User: What surface does this minibinder cover on its target, the UPF0235 protein EYO32_09865 from Rhodospirillales?

Target: MVAPSNLFYIVNDKFRVIVRLTPKASQNSIVSLAHETDGSVVIKTSVTATPEAGKANTALLKLLATEWKLPKSSLSIIKGATTRRKIIEIAKDRQIVEPVLTAWIKRRANKNVYLER

Starting binder: SHPSPKEMIARRARRMRREGASKSDILFHLRLNYLAYYVALAAALREEGGEEEEEEEEAERRSRRYWRYGERTYRRIAAQ

The predicted pose of the binder on its target:
């Protein structure tokens, strides 16, 4: 199956998001948005946790839940559990998630301009 | 080897239209993902050592225009 190319997309009224995870990093952070060689846009993330026993995946979901102020239980990895590139599904009504994601991406656009000082 | 990120966004918008998605849903998809594309572009240009002032102005300009890109793209799709 060809991987989805859009950063955000909807399947069965639930948002999906593409993430690239670097485990064993120096800090837990949402690093940037990046273009991948296949033309997709992904959220680059890092966690300090190791990849073993799903630890990095658990840390990733906690990181995203905190960032978006969504319940961790509403986030799941539906593809790529054992690879760096993952698809996250947000099991909340689209009406709830839309303003969260919109505000989040707008903050990153403004943050890029602000932080370049 | 792959279509551009902007073309991939438009491709999914066309599929959404075929599947009966509303205008507001298609516009939301277009606007959200075009803004994400420009945020990623700005980050990539900074990593390549471009002039910060020009990059800031370009990123800001494109952020302000994402609404227009989404609306323009929607009109093209609706005309098909």
């Amino acid at each position: 199956m060809v991987a989805p190319s859009n950063l955000f997309y909807i399947v069965n009224d639930k948002f999906r998001v593409i993430v690239r995870l670097t485990p064993k990093a120096s800090q837990n952070s949402i690093v940037s948005l990046a273009h991948e060689t296949d033309g997709s846009v992904v959220i680059k993330t890092s966690v300090t946790a190791t990849p073993e026993a799903g630890k990095a995946n658990t840390a990733l979901l906690k990181l995203l839940a905190t960032e978006w102020k969504l319940p961790k239980s509403s986030l799941s990895i539906i593809k790529g559990a054992t690879t760096r590139r993952k698809i996250i599904e947000i099991a909340k009504d689209r009406q709830i998630v839309e303003p969260v994601l919109t505000a989040w991406i707008k903050r990153r656009a403004n943050k890029n301009v602000y932080l370049e000082r | 080897s792959h279509p551009s990120p902007k073309e991939m966004i438009a491709r999914r918008a066309r599929r959404m239209r075929r599947e009966g998605a509303s205008k507001s849903d298609i516009l939301f998809h277009l606007r959200l993902n075009y803004l994400a594309y420009y945020v990623a572009l700005a980050a990539a240009l900074r990593e390549e050592g471009g002039e910060e002032e020009e990059e800031e102005e370009e990123a800001e300009r494109r952020s302000r225009r994402y609404w227009r890109y989404g609306e323009r793209t929607y009109r093209r799709i609706a005309a098909q």

Model: It covers a hydrophobic patch formed by the target's strand residues F8 and F15 and helix residues L101 and I105. Around it lie the target's N6 loop, the L33 to H35 strand, and charged R94 and E98. The binder's second helix makes most of the contacts. All structures and changes in binding here are predictions, with no measurement behind them.

User: How does P3S+P5Y+L32E+A36G fare?

Model: It ranks far worse than the start, which stays the baseline. No reliable pose emerges. Binder L32 normally rests against target F8, L101 and I105, so glutamate probably buries a charge, while glycine may loosen the helix.

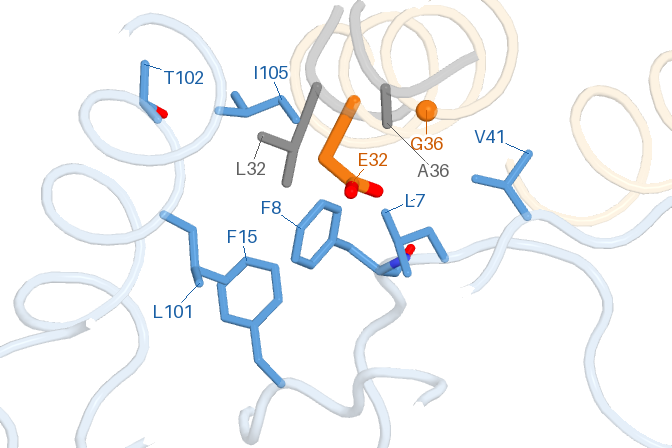
L32E and A36G overlaid on the starting pose near target F8, L101 and I105, with old side chains gray, new ones orange and target residues blue. Dashes in these pictures mark polar contacts in a single prediction; the text counts only contacts that most of the models share.

User: What about M8R+F28A?

Model: Computed binding goes up sharply, making this the baseline. Binder R8 keeps methionine's contact with target S5, while A28 gives up the ring's packing on target F15 and only grazes E98. The binder shifts, and its L32 reaches target F15 and T102. Removing bulk may let the helix settle, though either mutation could be responsible.

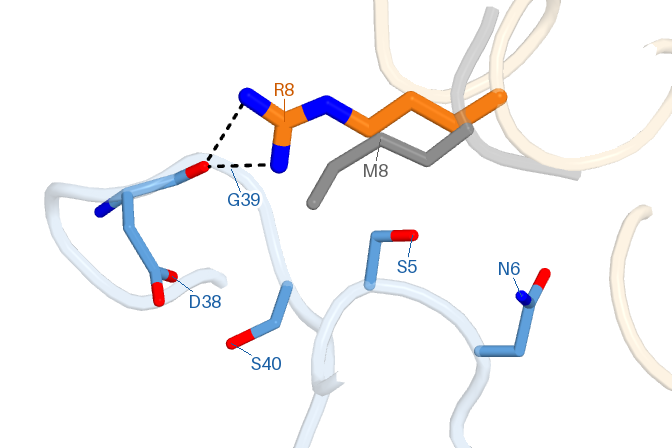
M8R beside target S5, N6 and G39.

User: And L32Y+E54R?

Model: This candidate scores far below the baseline and has no dependable pose. Binder position 54 lies in a loop without steady target contact, so suspicion falls on the tyrosine, plausibly too large and polar for leucine's place among target F8, F15, L101 and T102.

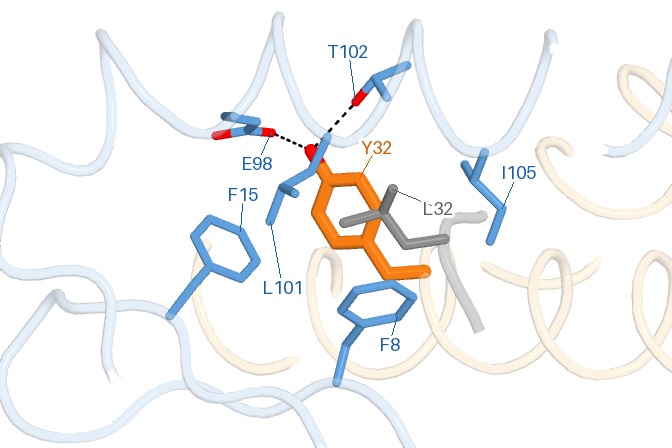
L32Y among target F8, F15, L101 and T102.

User: What does N33T+A43Q+E55L+W67N do?

Model: It ranks worse. Binder N33 hydrogen-bonds to the backbone of target L7 and F8, whereas the shorter threonine reaches only F8. Replacing binder W67 also removes its packing on target T102. Those losses may outweigh a new bond from binder Q43 to the target's L33 backbone.

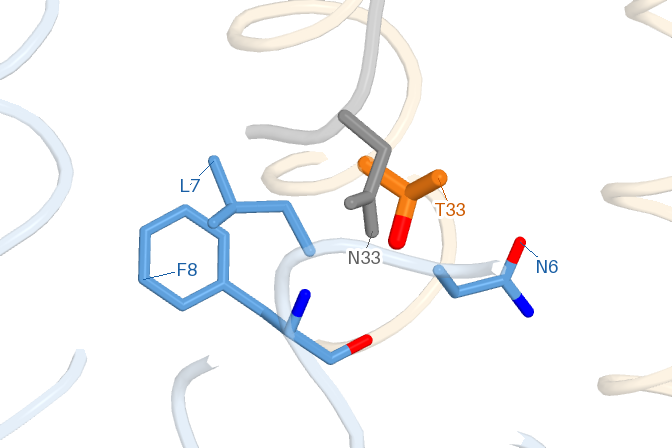
N33T beside target N6, L7 and F8.

User: How about A28L+A40V?

Model: The calculation strongly disfavors it. Binder L28 packs against target F15 and E98, and V40 against L33, A34, H35 and V41. Yet the pose moves and binder L32 loses target L101, suggesting that the added bulk levers the helix out of place.

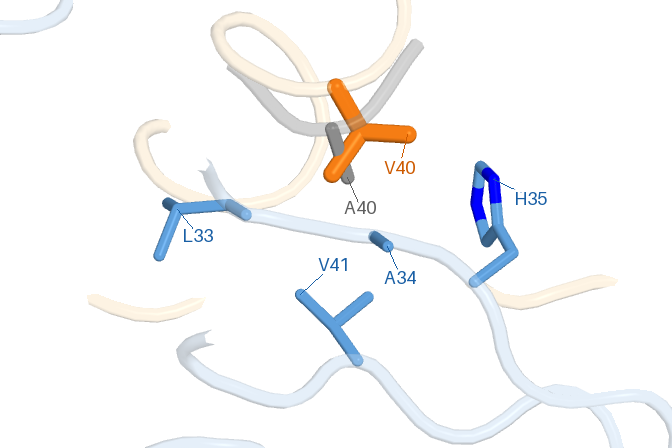
A40V against target L33, A34, H35 and V41.

User: And R12Q+H29N+A40V?

Model: Expect a much weaker binder, with no trustworthy pose. Binder R12 and H29 only brush the target around N6, so their contacts explain little. Valine may crowd position 40, but it is not isolated here.

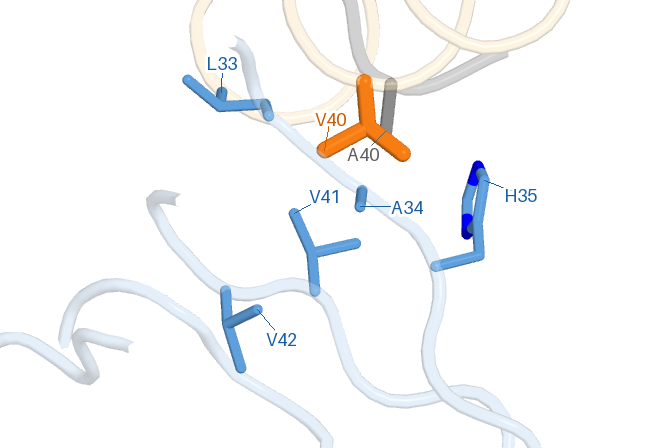
A40V overlaid on the baseline pose near target L33, A34, H35 and V41.

User: What happens with Y37S+V39I+A43E+E54Q?

Model: Computed binding drops steeply. Binder S37 bonds to the backbone of target A3 and S5, I39 adds packing on L33 and R108, and E43 forms a salt bridge with R108. The pose shifts and binder R8 leaves target S5, but the contacts do not clearly account for so large a drop.

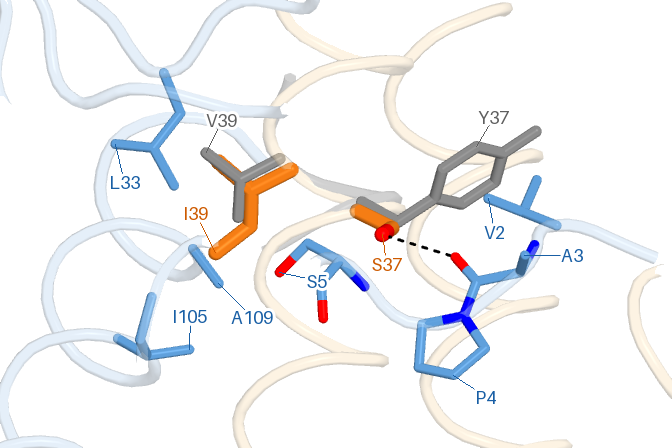
V39I and Y37S with target A3, S5, L33, I105 and A109.

User: What of H29N+E53T+A59K?

Model: It also ranks far worse. Binder N29 grazes target N6 and F8 much as histidine does, T53 makes no steady contact, and K59 just reaches target N110 and N112. These small differences leave the result unexplained.

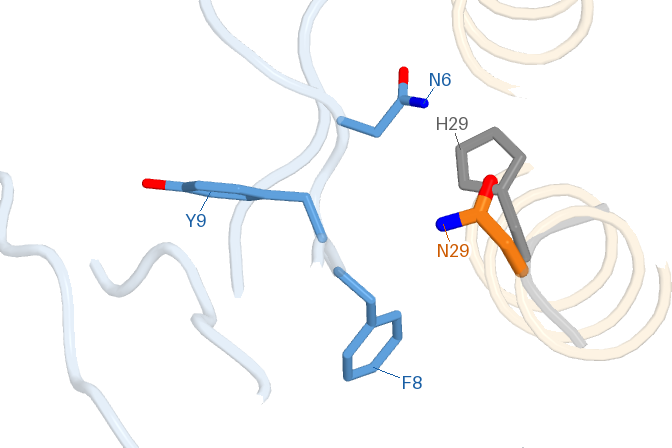
H29N near target N6, F8 and Y9.

User: How does P5K+A43I compare?

Model: It scores well below the baseline. Binder K5 gains packing on target H35 and G39, and I43 skims L33, but the binder moves and its R8 loses target S5. Larger side chains at these edges may disturb the fit.

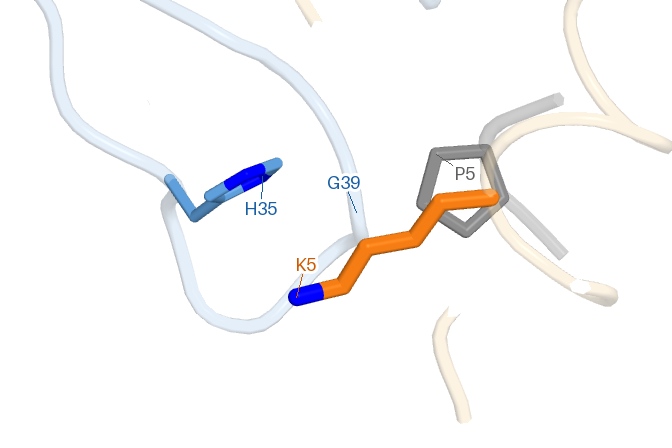
P5K beside target H35 and G39.

User: And R12Q+D25A+Y37E?

Model: This one ranks better and becomes the baseline. Binder A25 trades aspartate's salt bridge with target R94 for simple packing, E37 hydrogen-bonds to target H35, and Q12 lightly touches N6. In the shifted pose, binder R8 bonds to target N6 and the backbone of S5 and G39. That network may more than repay the lost salt bridge.

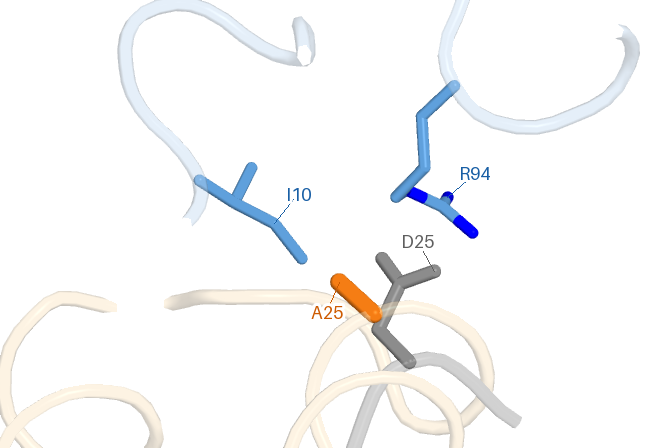
D25A near target I10 and R94.

User: What does L35V+A40S+E60D give?

Model: A large fall in computed binding. Binder A40 now nestles against target L33, A34 and V41, and polar serine loses that packing. Binder V35 still meets target I105 and D60 gains a salt bridge with K106, but binder R8 loses its bonds to target N6 and G39. The lost packing and bonds probably matter more.

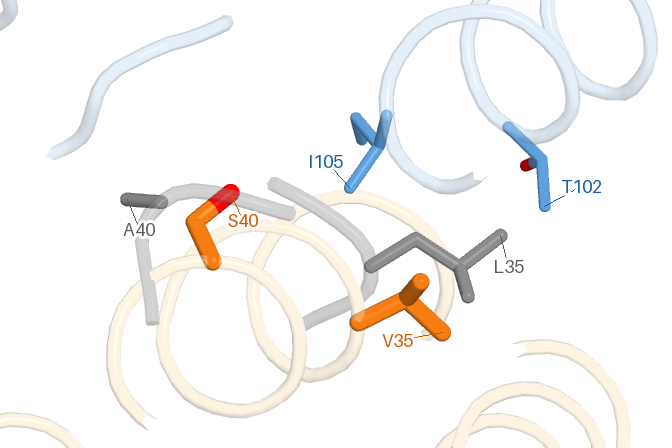
A40S and L35V near target T102 and I105, with the old binder overlaid on the new pose.

User: How about P5A+H29N+A42K+A78L?

Model: The calculation favors it, so it takes over as the baseline. Binder K42 reaches the backbone of target R108 and A109, where lysine suits the exposed carbonyls at a helix end. Binder N29 bonds to the target's F8 backbone and Q12 to N6, while A5 and L78 make no steady contact. H29N also appears in poorly ranked candidates, so its value may depend on context.

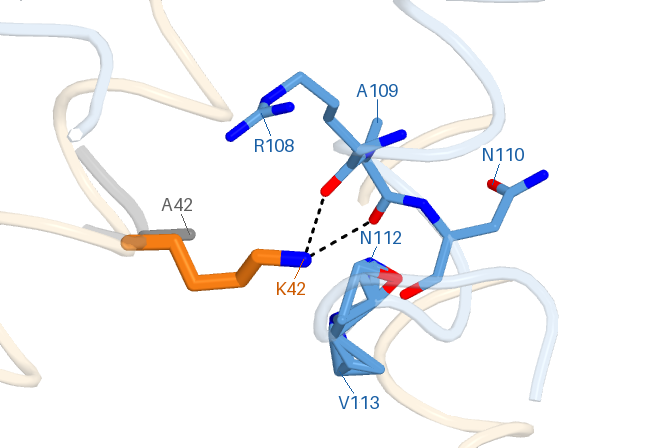
A42K beside target R108, A109 and N110.

User: And R8T+Q12L?

Model: It is expected to be a far weaker binder. Binder R8 and Q12 together hydrogen-bond to target S5, N6, F8 and G39. Threonine merely rests on target A3, and leucine grazes P4. This backbone-rich surface seems to need long, polar side chains.

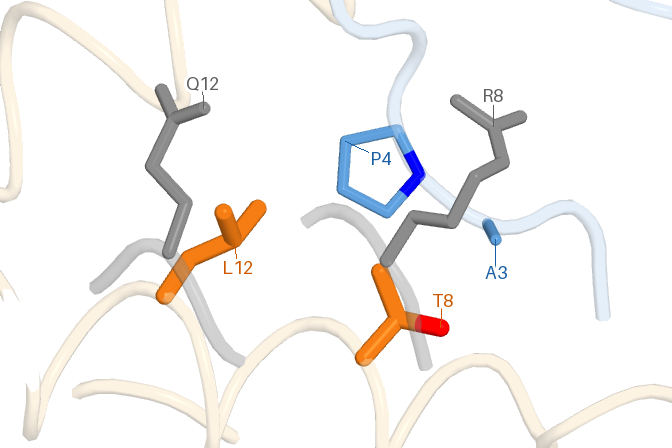
R8T and Q12L near target A3 and P4, with the old binder overlaid on the new pose.

User: What about S24D+A43E+E55A?

Model: Computed binding goes down. Binder S24 hydrogen-bonds to target R94, whereas aspartate only brushes R94 and the like-charged E98. Binder E43 gains a salt bridge with target R108, but binder S63 loses its bond to target N110, and the overall trade appears unfavorable.

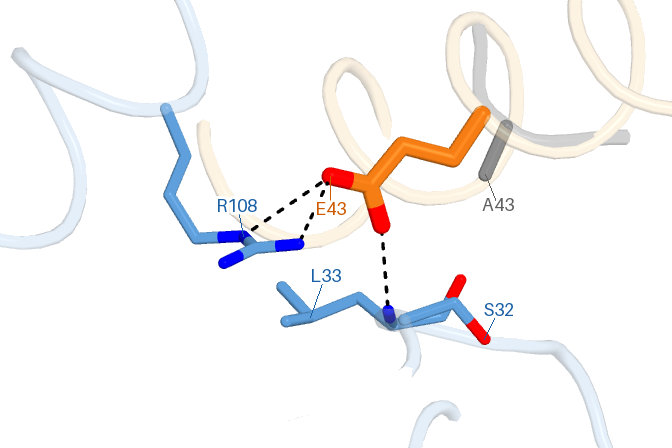
A43E with target S32, L33 and R108.

User: And S24D+A40V+A43E?

Model: That also scores below the baseline. Binder D24 has no steady contact, V40 swaps target V41 for H35, and E43 again pairs with target R108. Binder R8 loses its bond to the target's S5 backbone. The shared S24D and A43E are suspects, though neither appears alone.

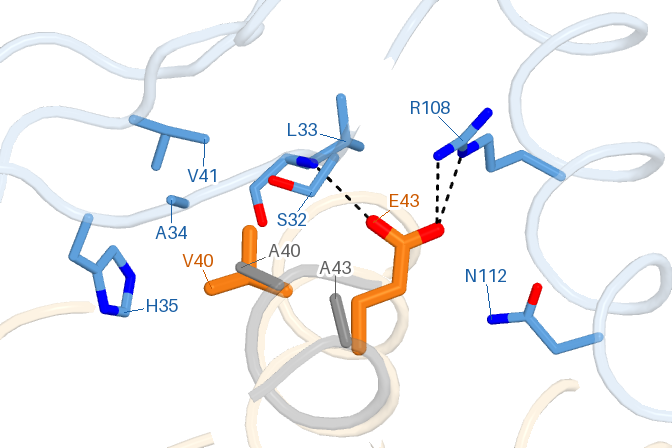
A40V and A43E with target L33, A34, H35 and R108.

User: How does L32F+A43G do?

Model: It ranks far worse. Binder F32 keeps leucine's partners and adds target E98 and I105, but binder V39 loses I105 and K42 loses its bond to target R108. The ring may prop the helix away, and glycine may destabilize it.

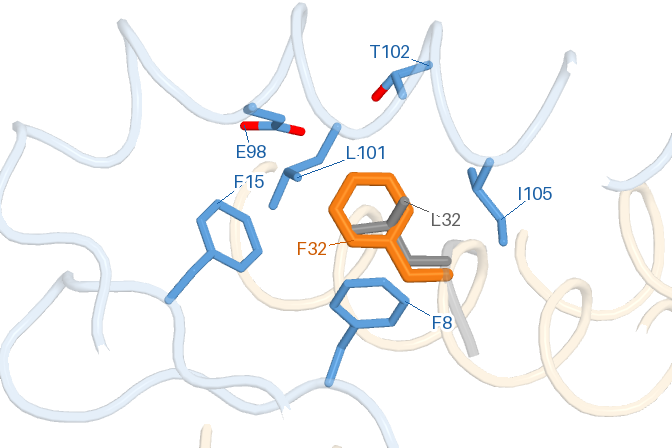
L32F among target F8, F15, E98, L101, T102 and I105.

User: What about L32M+L35K+E37K+E52I?

Model: It is heavily disfavored, and its pose is uncertain. It replaces the binder's central leucine, puts a charge where L35 covers target I105, and reverses the charge that bonds to target H35. Any of these could contribute.

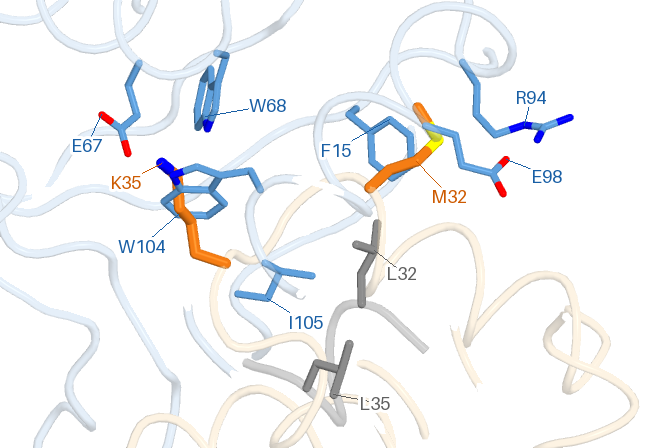
L32M and L35K overlaid on the baseline pose near target F15, E98 and I105.

User: And K42N+E56D?

Model: It ranks worse. Binder N42 seems too short to keep lysine's bonds to the backbone of target R108 and A109, and new packing from binder D56 on target V113 apparently does not compensate.

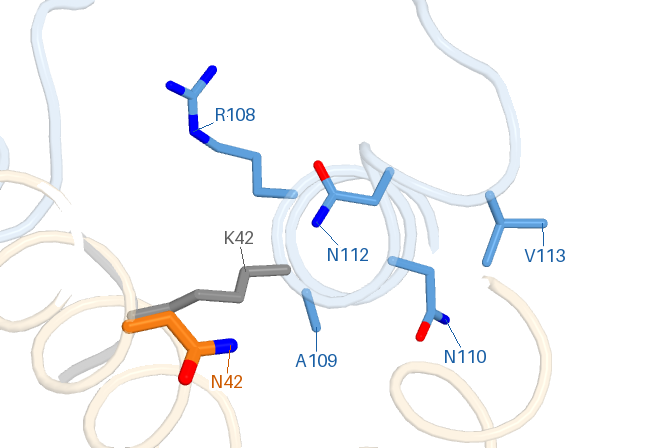
K42N near target R108, A109 and V113.

User: Which design comes out best overall?

Model: The one carrying P5A+M8R+R12Q+D25A+F28A+H29N+Y37E+A42K+A78L, which ranks far above the start and has a confidently predicted interface.

Final binder: SHPSAKERIARQARRMRREGASKSAILANLRLNYLAEYVALKAALREEGGEEEEEEEEAERRSRRYWRYGERTYRRILAQ

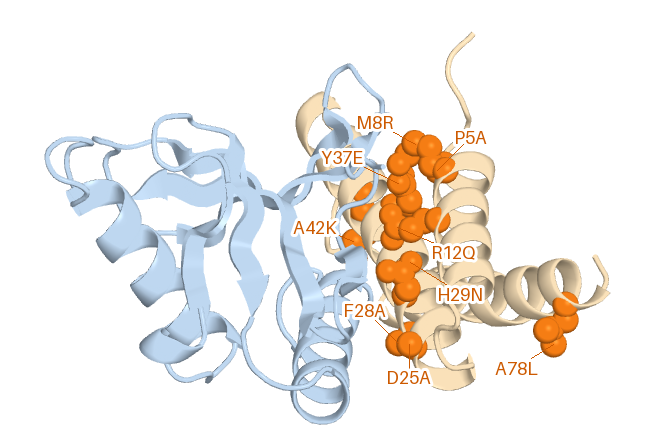
The final complex, with the target pale blue, the binder pale orange and side chains that differ from the start as orange spheres.

User: So what does this target want from a binder?

Model: The predictions favor a closely fitted hydrophobic center. Binder L32 sits among target F8, F15, L101 and T102, with binder L35 and V39 covering target I105 and binder W67 on target T102 and K106. Alanines at binder positions 28 and 40 appear to let the helix lie close.

Around that center, they favor polar side chains, many reaching the target's backbone. Binder R8, Q12, N29 and N33 engage the target's S5 to F8 stretch, and binder K42 caps the target helix at R108 and A109. Binder S24, E37 and S63 bond to target R94, H35 and N110, respectively.

They disfavor candidates that replace binder L32, enlarge A28 or A40, or shorten R8, N33 or K42. Extra contacts and salt bridges do not guarantee a better rank, as the candidates with A43E show. Because mutations always come in groups, these preferences for individual positions remain inferences.